# Side-chain replacements in an antibody Fv against a frog cystatin-B-like protein

A helical arginine, lying between an alanine and a glutamate, marks this site on a cystatin-B-like protein from Anura. The helix, the loop after it and a nearby strand and loop face an antibody Fv. All structures and binding effects described here are computational predictions, with no laboratory measurement behind them.

Target sequence: MAMVGGLGKSKPADEALQTLCDQVRPEVEAREGRTFSTFTAVECKTQVVSGTNYFIKVQVSDDEFIHVRVHKALPHEQGKLTLSACQGGKTKQDEILHF

Starting Fv: VH: EVQLVESGGGLVQPGGSLRLSCAASGFTISKVRTHWVRQAPGKGLEWVASIFHPLNYKSYADSVKGRFTISADTSKNTAYLQMNSLRAEDTAVYYCARDFQLKNGRITGALDYWGQGTLVTVSS VL: DIQMTQSPSSLSASVGDRVTITCRASQSISRYFAWYQQKPGKAPKLLIYSITTLQSGVPSRFSGSRSGTDFTLTISSLQPEDFATYYCQQRLDALYTFGQGTKVEIK

The predicted pose of the binder on its target:
């Protein structure tokens, strides 16, 4: 592995990313201290590590966004998902940055 | 009017236990996050624990993990802090506080209402 | 671990002075940041939440600002009731951290 840590270009969310988000949604809600009526992934950036870090912009209302970081383990670890961090209080215009 | 009233403080020997209560009125604890924050005599504020009641999600400062347990009885609108294996450095005024959530559901991460505190003294 | 370091630890000032208190985070944090005022024998009182928003009933002489990981509380013209200890506080991932406090005393 020649490099670890470069944050990839932003890509629109797809159904696979939404499925990933749905699996960590309960923990995001618990950490934020709020249940959401909507939880829609809109875009992500990825980082190659041992597995993949997903930095995801999630829409939770018309004008409210949360950035989440999810680690997906390698296939020999069954692609286990871990919610690594979340940052609330974001807007649509806030760019996904490393955190 | 929103009010938080702590009780259960007192003098206890090292290694002992106490349970603190936080009775809430003017709001329903089952919908919000509730906190314990302590202050040793002449010292600053130290966050201890919180519970997000809707999902029963608990978090603790490293200094109290394994010794303290936060809980709630939503039928009595009361939060609790069970403190075990008490040490001299746990001596403090213990405040109960409410996490401030705006009417639109957004979270501030701030604590808008505090009780007046209950003193816990851990001493031989 | 996120540490919040306040400066100064204490200061002396006169009524009418402009007072500035700084809180530095040990790393980048979220917008979940607040300032509190505490008088002796009393519980803390929320002054400012979300970095810049005044809590209801707080006088407009109080203001908050941010530059990177540095957060500032300013009292534009100190009043007799403002002599107190001030605390900053942040939250990330359901973990809460207070600064060590800044005592504002009468000169």
């Amino acid at each position: 592995m020649a490099m670890v840590g470069g944050l990839g270009k932003s890509k629109p969310a797809d159904e696979a990313l939404q499925t990933l988000c749905d699996q960590v949604r309960p923990e995001v809600e618990a950490r934020e201290g709020r249940t959401f009526s909507t939880f829609t992934a809109v875009e992500c950036k990825t980082q190659v590590v041992s597995g993949t870090n997903y930095f995801i912009k999630v829409q939770v209302s018309d004008d409210e966004f949360i950035h989440v970081r999810v680690h997906k383990a390698l296939p020999h670890e069954q692609g286990k998902l871990t919610l690594s961090a979340c940052q609330g209080g974001k807007t649509k215009q806030d760019e996904i940055l490393h955190f | 009017e929103v009010q938080l009233v702590e009780s259960g403080g007192g003098l206890v020997q090292p290694g002992g236990s106490l349970r603190l209560s936080c009775a809430a009125s003017g709001f329903t604890i089952s919908k919000v996050r509730t906190h314990w924050v302590r202050q040793a005599p002449g010292k600053g504020l130290e966050w201890v624990a919180s519970i997000f009641h809707p999902l029963n999600y608990k978090s603790y400062a490293d200094s109290v993990k394994g010794r303290f347990t936060i809980s709630a009885d939503t039928s009595k609108n009361t939060a609790y802090l069970q403190m075990n294996s008490l040490r001299a450095e746990d001596t403090a005024v213990y405040y109960c506080a409410r996490d401030f959530q705006l009417k639109n559901g957004r979270i501030t991460g701030a604590l808008d209402y505090w009780g007046q505190g209950t003193l816990v003294t851990v001493s031989s | 671990d996120i540490q919040m370091t306040q400066s100064p630890s204490s200061l002396s000032a006169s009524v009418g002075d402009r007072v500035t208190i700084t809180c530095r985070a040990s790393q980048s944090i979220s917008r979940y940041f607040a300032w509190y005022q505490q008088k002796p024998g009393k519980a803390p009182k929320l002054l400012i939440y979300s970095i810049t928003t005044l809590q209801s009933g707080v006088p407009s002489r109080f203001s908050g600002s941010r530059s990177g990981t540095d957060f500032t509380l300013t009292i534009s013209s100190l009043q007799p009731e403002d002599f107190a200890t001030y605390y900053c506080q942040q939250r990330l991932d359901a973990l809460y951290t207070f600064g060590q406090g800044t005592k504002v005393e009468i000169k």

Numbering is sequential along each chain. Binder residues are labelled VH or VL, and unlabelled residues belong to the target.

## 1. VL 29 and 32

The first mutant is VL p.Ile29Ser + VL p.Tyr32His. The isoleucine has no stable target contact, while the tyrosine hydrogen-bonds to Glu32 and rests against Gly88. Predicted association improves, making this the running best.

VL His32 lies against Gly88 and Gly89, and VL Ser29 forms a backbone hydrogen bond to Lys90. VL Ser28 and VL Arg31 gain bonds to Gln87 and Gly89. A closer fit along this loop may outweigh the contacts lost at the helix.

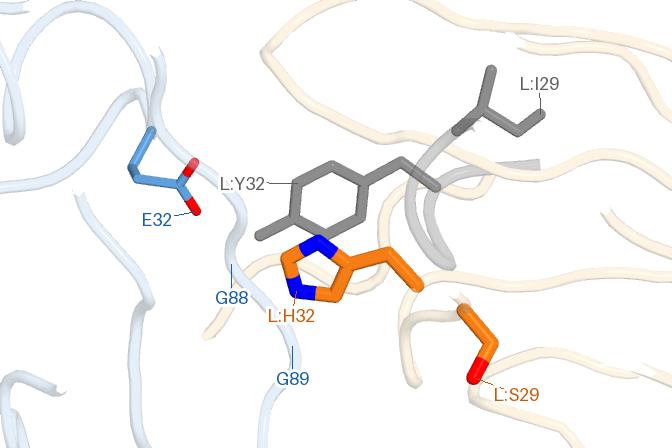
VL p.Ile29Ser + VL p.Tyr32His near Glu32, Gly88 and Gly89, with old side chains gray, new ones orange and target residues blue. Only one of the repeated predictions is pictured each time, with dashes for its possible hydrogen bonds; a bond that most other predictions lack is treated as absent in the text.

## 2. VH 33 and 107, VL 32

In VH p.Arg33Tyr + VH p.Ile107Tyr + VL p.His32Ser, the outgoing residues contact the Arg31 backbone, Glu32 and the Gly88–Gly89 pair, respectively. The mutant shows greatly reduced predicted binding.

No reliable pose emerges. Bulky rings may crowd the helix end, but no single replacement can be blamed.

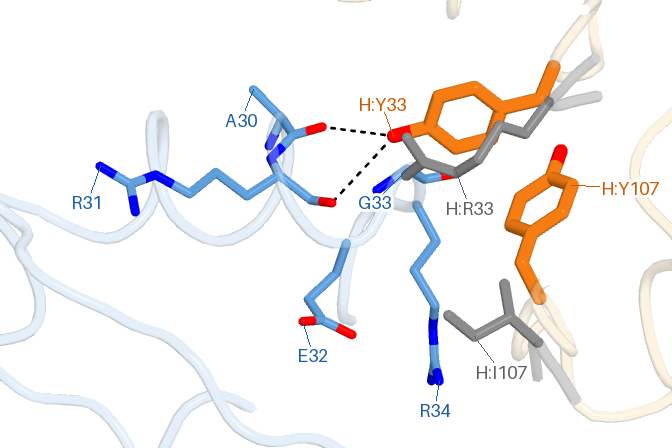
VH p.Arg33Tyr + VH p.Ile107Tyr beside Ala30 through Arg34.

## 3. VH 33, VL 29 and 91

VH p.Arg33Glu + VL p.Ser29Arg + VL p.Arg91Ser changes the serine bonded to Lys90 and the arginines bonded to the Arg31 backbone. VL Arg91 also forms a salt bridge with Glu32. The combination appears strongly unfavorable to modelled binding.

The Fv cannot be placed with confidence. Exposed carbonyls at a helix end suit positively charged donors, so losing both arginines plausibly matters.

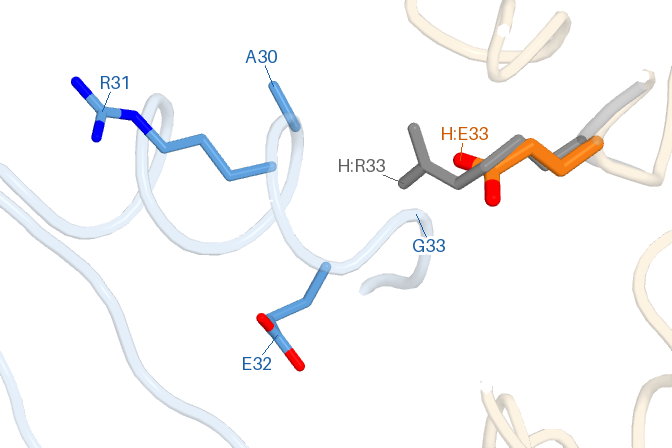
VH p.Arg33Glu, laid onto the earlier design's pose, near Ala30 through Gly33.

## 4. VL 91

VL p.Arg91Val alone replaces the side chain that engages the Arg31 backbone and Glu32. This sequence is predicted to bind more loosely.

Valine makes no lasting target contact, although VH Ile107 now reaches Arg34. The position seems to need length and positive charge, and valine has neither.

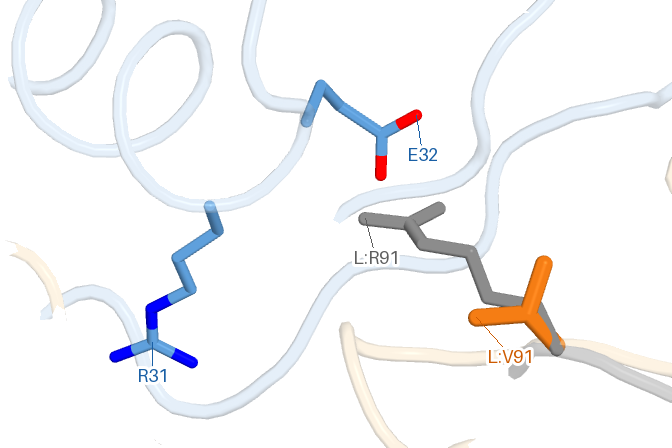
VL p.Arg91Val opposite Arg31 and Glu32.

## 5. VH 107, VL 30 and 93

Next is VH p.Ile107Glu + VL p.Ser30Arg + VL p.Asp93Asn. The isoleucine rests on Glu32, the serine bonds to the Gly88 backbone, and the aspartate links Arg31, by a salt bridge, to the Cys86 backbone. Computed association deteriorates sharply.

The pose shifts: VH Glu107 meets Gly33, VL Arg30 finds no stable partner, and VL Asn93 hydrogen-bonds to Arg31 but leaves Cys86. VH Arg106 loses Asp63 and approaches the like-charged Arg34. An acid placed near Glu32 may contribute to this displacement.

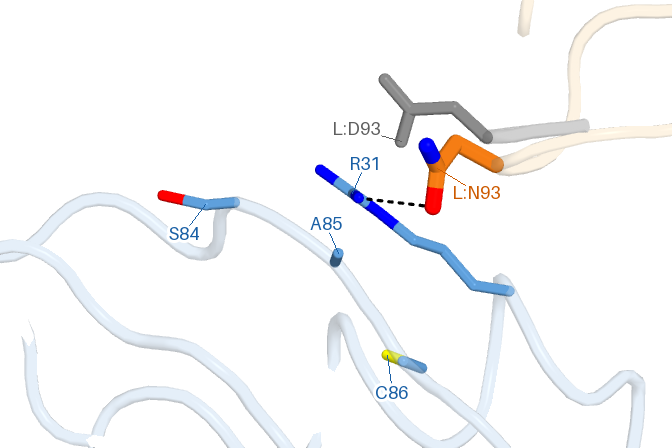
VL p.Asp93Asn, with the old binder laid onto the new pose, near Arg31 and Cys86.

## 6. VH 55

VH p.Leu55Tyr replaces a leucine that touches Ala30. The mutant shows improved predicted binding and becomes the running best.

Tyrosine covers Glu29 and Ala30 and hydrogen-bonds to Glu29, while VH Phe52 gains Ala30 and VH Ile107 gains Arg34. A ring tipped with a hydroxyl probably suits this partly nonpolar, partly acidic helix face.

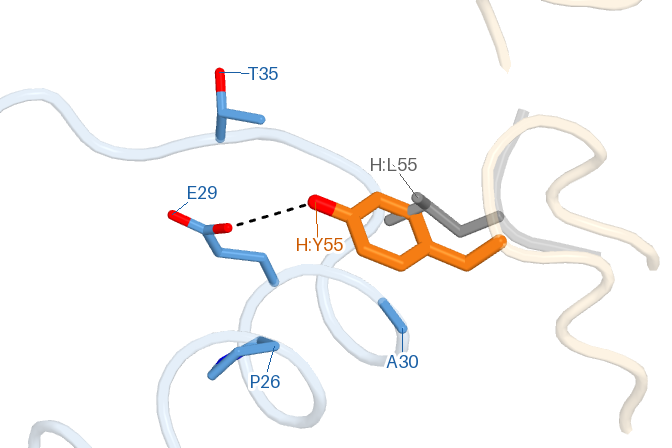
VH p.Leu55Tyr beside Pro26, Glu29 and Ala30.

## 7. VH 105, VL 30

VH p.Gly105Val + VL p.Ser30Ala alters a glycine whose backbone bonds to Arg34 and the serine bonded to Gly88. In the running best, the pair is predicted to be highly unfavorable.

Valine keeps the backbone bond, but alanine only grazes Gly88. The missing hydroxyl could be responsible, as could strain from a branched residue replacing glycine.

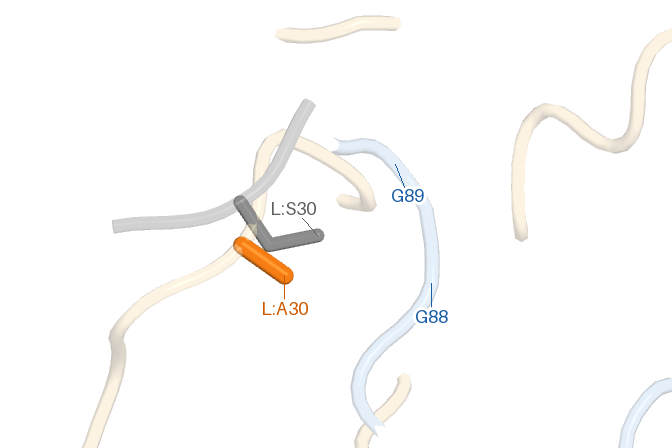
VL p.Ser30Ala next to Gly88 and Gly89.

## 8. VH 55, 57 and 107

VH p.Tyr55His + VH p.Tyr57Glu + VH p.Ile107Ser replaces residues that together cover Glu29 through Glu32 and Arg34. The sequence is expected to bind far more loosely.

Histidine retains only Ala30, glutamate still meets Ala30 and Arg31, and serine scarcely reaches the target. VH Arg33 also loses its Ala30 bond. Thinner nonpolar coverage is a likely cause.

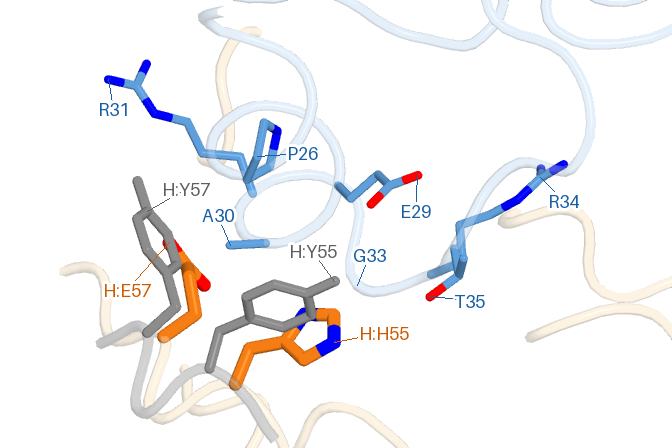
VH p.Tyr55His + VH p.Tyr57Glu along Glu29, Ala30 and Arg31.

## 9. VH 105, VL 93

VH p.Gly105Ser + VL p.Asp93Glu changes the glycine bonded to Arg34 and the aspartate spanning Arg31 and Cys86. Modelled association weakens.

Serine preserves the backbone bond. Glutamate keeps the salt bridge and still touches Ala85 and Cys86, but the hydrogen bonding to Cys86 disappears. The longer acid may fit poorly, although its effect is not isolated.

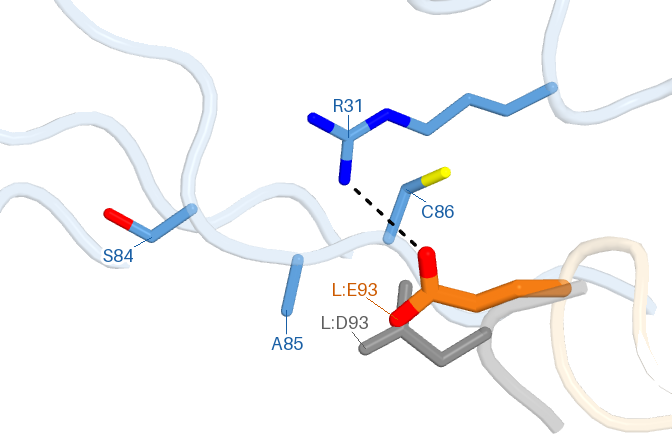
VL p.Asp93Glu near Arg31, Ala85 and Cys86.

## 10. VL 28, 91 and 94

In VL p.Ser28Asn + VL p.Arg91Lys + VL p.Ala94Ser, the original serine bonds to Gln87 and Lys90, the arginine holds Arg31 and Glu32, and the alanine brushes Arg31. The mutant shows better predicted binding and is carried forward as the running best.

Lysine reproduces the arginine's interactions and VL Ser94 settles against Arg31, but VL Asn28 only skims Lys90 and Leu97. These contacts do not clearly explain the gain.

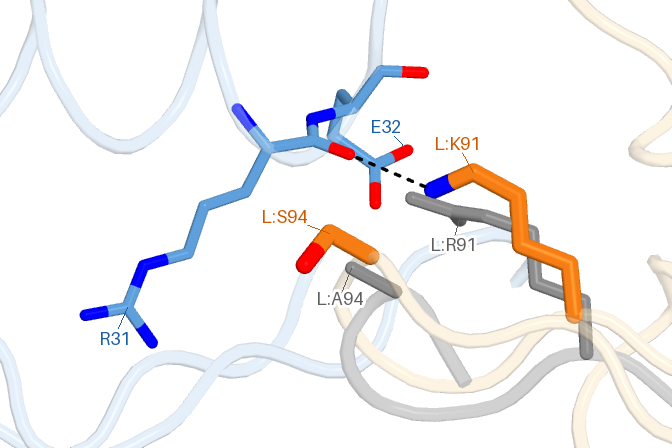
VL p.Arg91Lys + VL p.Ala94Ser beside Arg31 and Glu32.

## 11. VH 33 and 109

VH p.Arg33Asn + VH p.Gly109Val replaces the arginine bonded to the Ala30 and Arg31 backbone and a glycine without stable target contact. The pair appears very unfavorable to computed binding.

Asparagine bonds to the Gly33 backbone instead, and VH Phe52 and VH Ile107 lose Ala30 and Glu32, respectively. Asparagine is probably too short to cap the helix, while valine, still out of contact, could disturb its own loop.

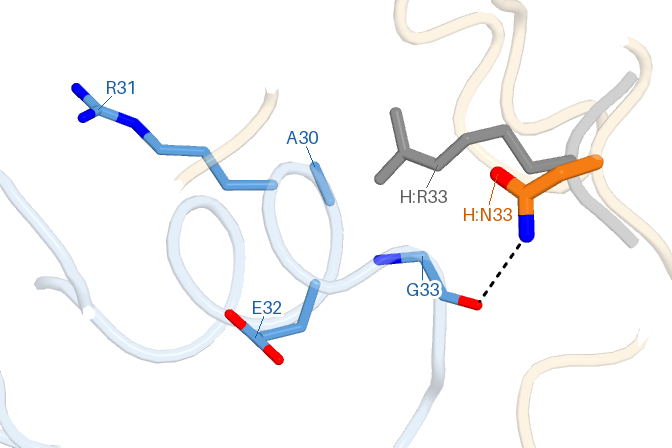
VH p.Arg33Asn near Ala30 through Gly33.

## 12. VH 52, VL 91 and 93

VH p.Phe52Leu + VL p.Lys91Asn + VL p.Asp93Tyr removes a ring lying on Ala30, Gly33 and Arg34, along with the charged partners of Glu32 and Arg31. The sequence is predicted to bind much less tightly.

No dependable pose is found, plausibly because these neighboring salt bridges vanish together.

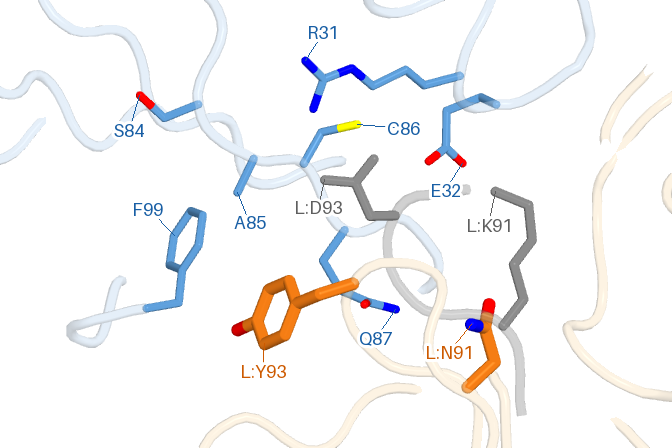
VL p.Lys91Asn + VL p.Asp93Tyr near Arg31, Glu32 and Cys86.

## 13. VL 92

VL p.Leu92Glu replaces a leucine resting against Gln87. Predicted association declines.

Glutamate makes only marginal contact with Cys86 and Gln87, and VL residues 30 to 32 lose interactions with Gly88 and Gly89. Leucine's nonpolar bulk may help seat that neighboring binder loop.

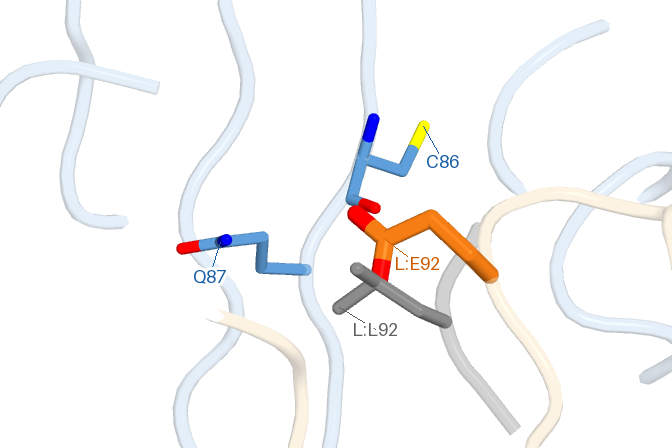
VL p.Leu92Glu beside Cys86 and Gln87.

## 14. VH 99, VL 33

VH p.Asp99Tyr + VL p.Phe33Leu changes residues with no persistent target contact. The mutant shows markedly reduced binding in the prediction.

Tyrosine brushes Glu32 and Gly33, leucine remains out of contact, and VL residues 30 to 32 again lose interactions with the glycine loop. Either original residue may support the Fv's own loop structure.

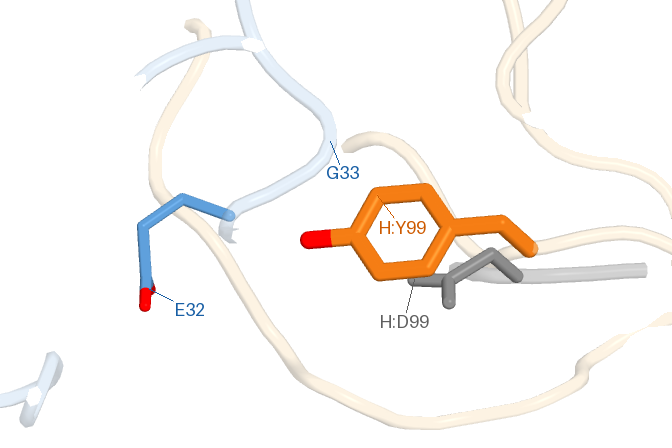
VH p.Asp99Tyr near Glu32 and Gly33.

## 15. VH 55, VL 30 and 93

VH p.Tyr55Phe + VL p.Ser30Val + VL p.Asp93Asn removes the hydroxyls bonded to Glu29 and Gly88 and the charge paired with Arg31. The combination is predicted to be strongly unfavorable.

Phenylalanine still covers Glu29 and Ala30, but without a hydrogen bond. Valine loses Gly88, asparagine hardly reaches Ala85 and Cys86, and the salt bridge from VL Lys91 breaks. The accumulated polar losses probably explain the decline.

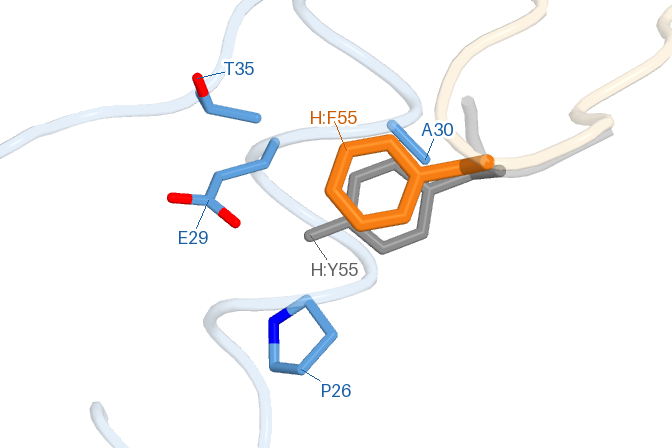
VH p.Tyr55Phe beside Pro26, Glu29, Ala30 and Thr35.

## The resulting design

Mutant 10 is the overall best, with a confidently modelled interface and far better predicted binding than the starting Fv. It carries VH p.Leu55Tyr + VL p.Ser28Asn + VL p.Ile29Ser + VL p.Tyr32His + VL p.Arg91Lys + VL p.Ala94Ser.

Final Fv: VH: EVQLVESGGGLVQPGGSLRLSCAASGFTISKVRTHWVRQAPGKGLEWVASIFHPYNYKSYADSVKGRFTISADTSKNTAYLQMNSLRAEDTAVYYCARDFQLKNGRITGALDYWGQGTLVTVSS VL: DIQMTQSPSSLSASVGDRVTITCRASQNSSRHFAWYQQKPGKAPKLLIYSITTLQSGVPSRFSGSRSGTDFTLTISSLQPEDFATYYCQQKLDSLYTFGQGTKVEIK

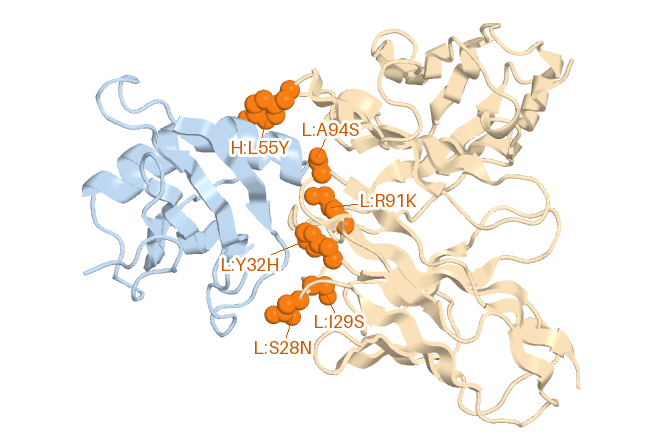
The final complex, with the target pale blue, the binder pale orange and side chains that differ from the start as orange spheres.

## What the predictions favor

At the helix end, the predictions favor long, positive side chains: arginine at VH 33 for the Ala30 and Arg31 backbone, and lysine or arginine at VL 91 for Glu32. Aspartate at VL 93 links Arg31 to Cys86. Tyrosine at VH 55 suits Glu29, with VH Phe52, VH Tyr57 and VH Ile107 covering the adjoining surface. Along Gln87 through Gly89, the preferred arrangement has leucine at VL 92, a serine hydroxyl at VL 30 and histidine at VL 32.

Single replacements argue directly for tyrosine over leucine at VH 55, and against valine at VL 91 or glutamate at VL 92. The other preferences rest on contacts and combined replacements. With that caution, the predictions disfavor removing the charges around Arg31 and Glu32, enlarging VH Gly105, and altering possible loop supports such as VH Asp99, VH Gly109 and VL Phe33.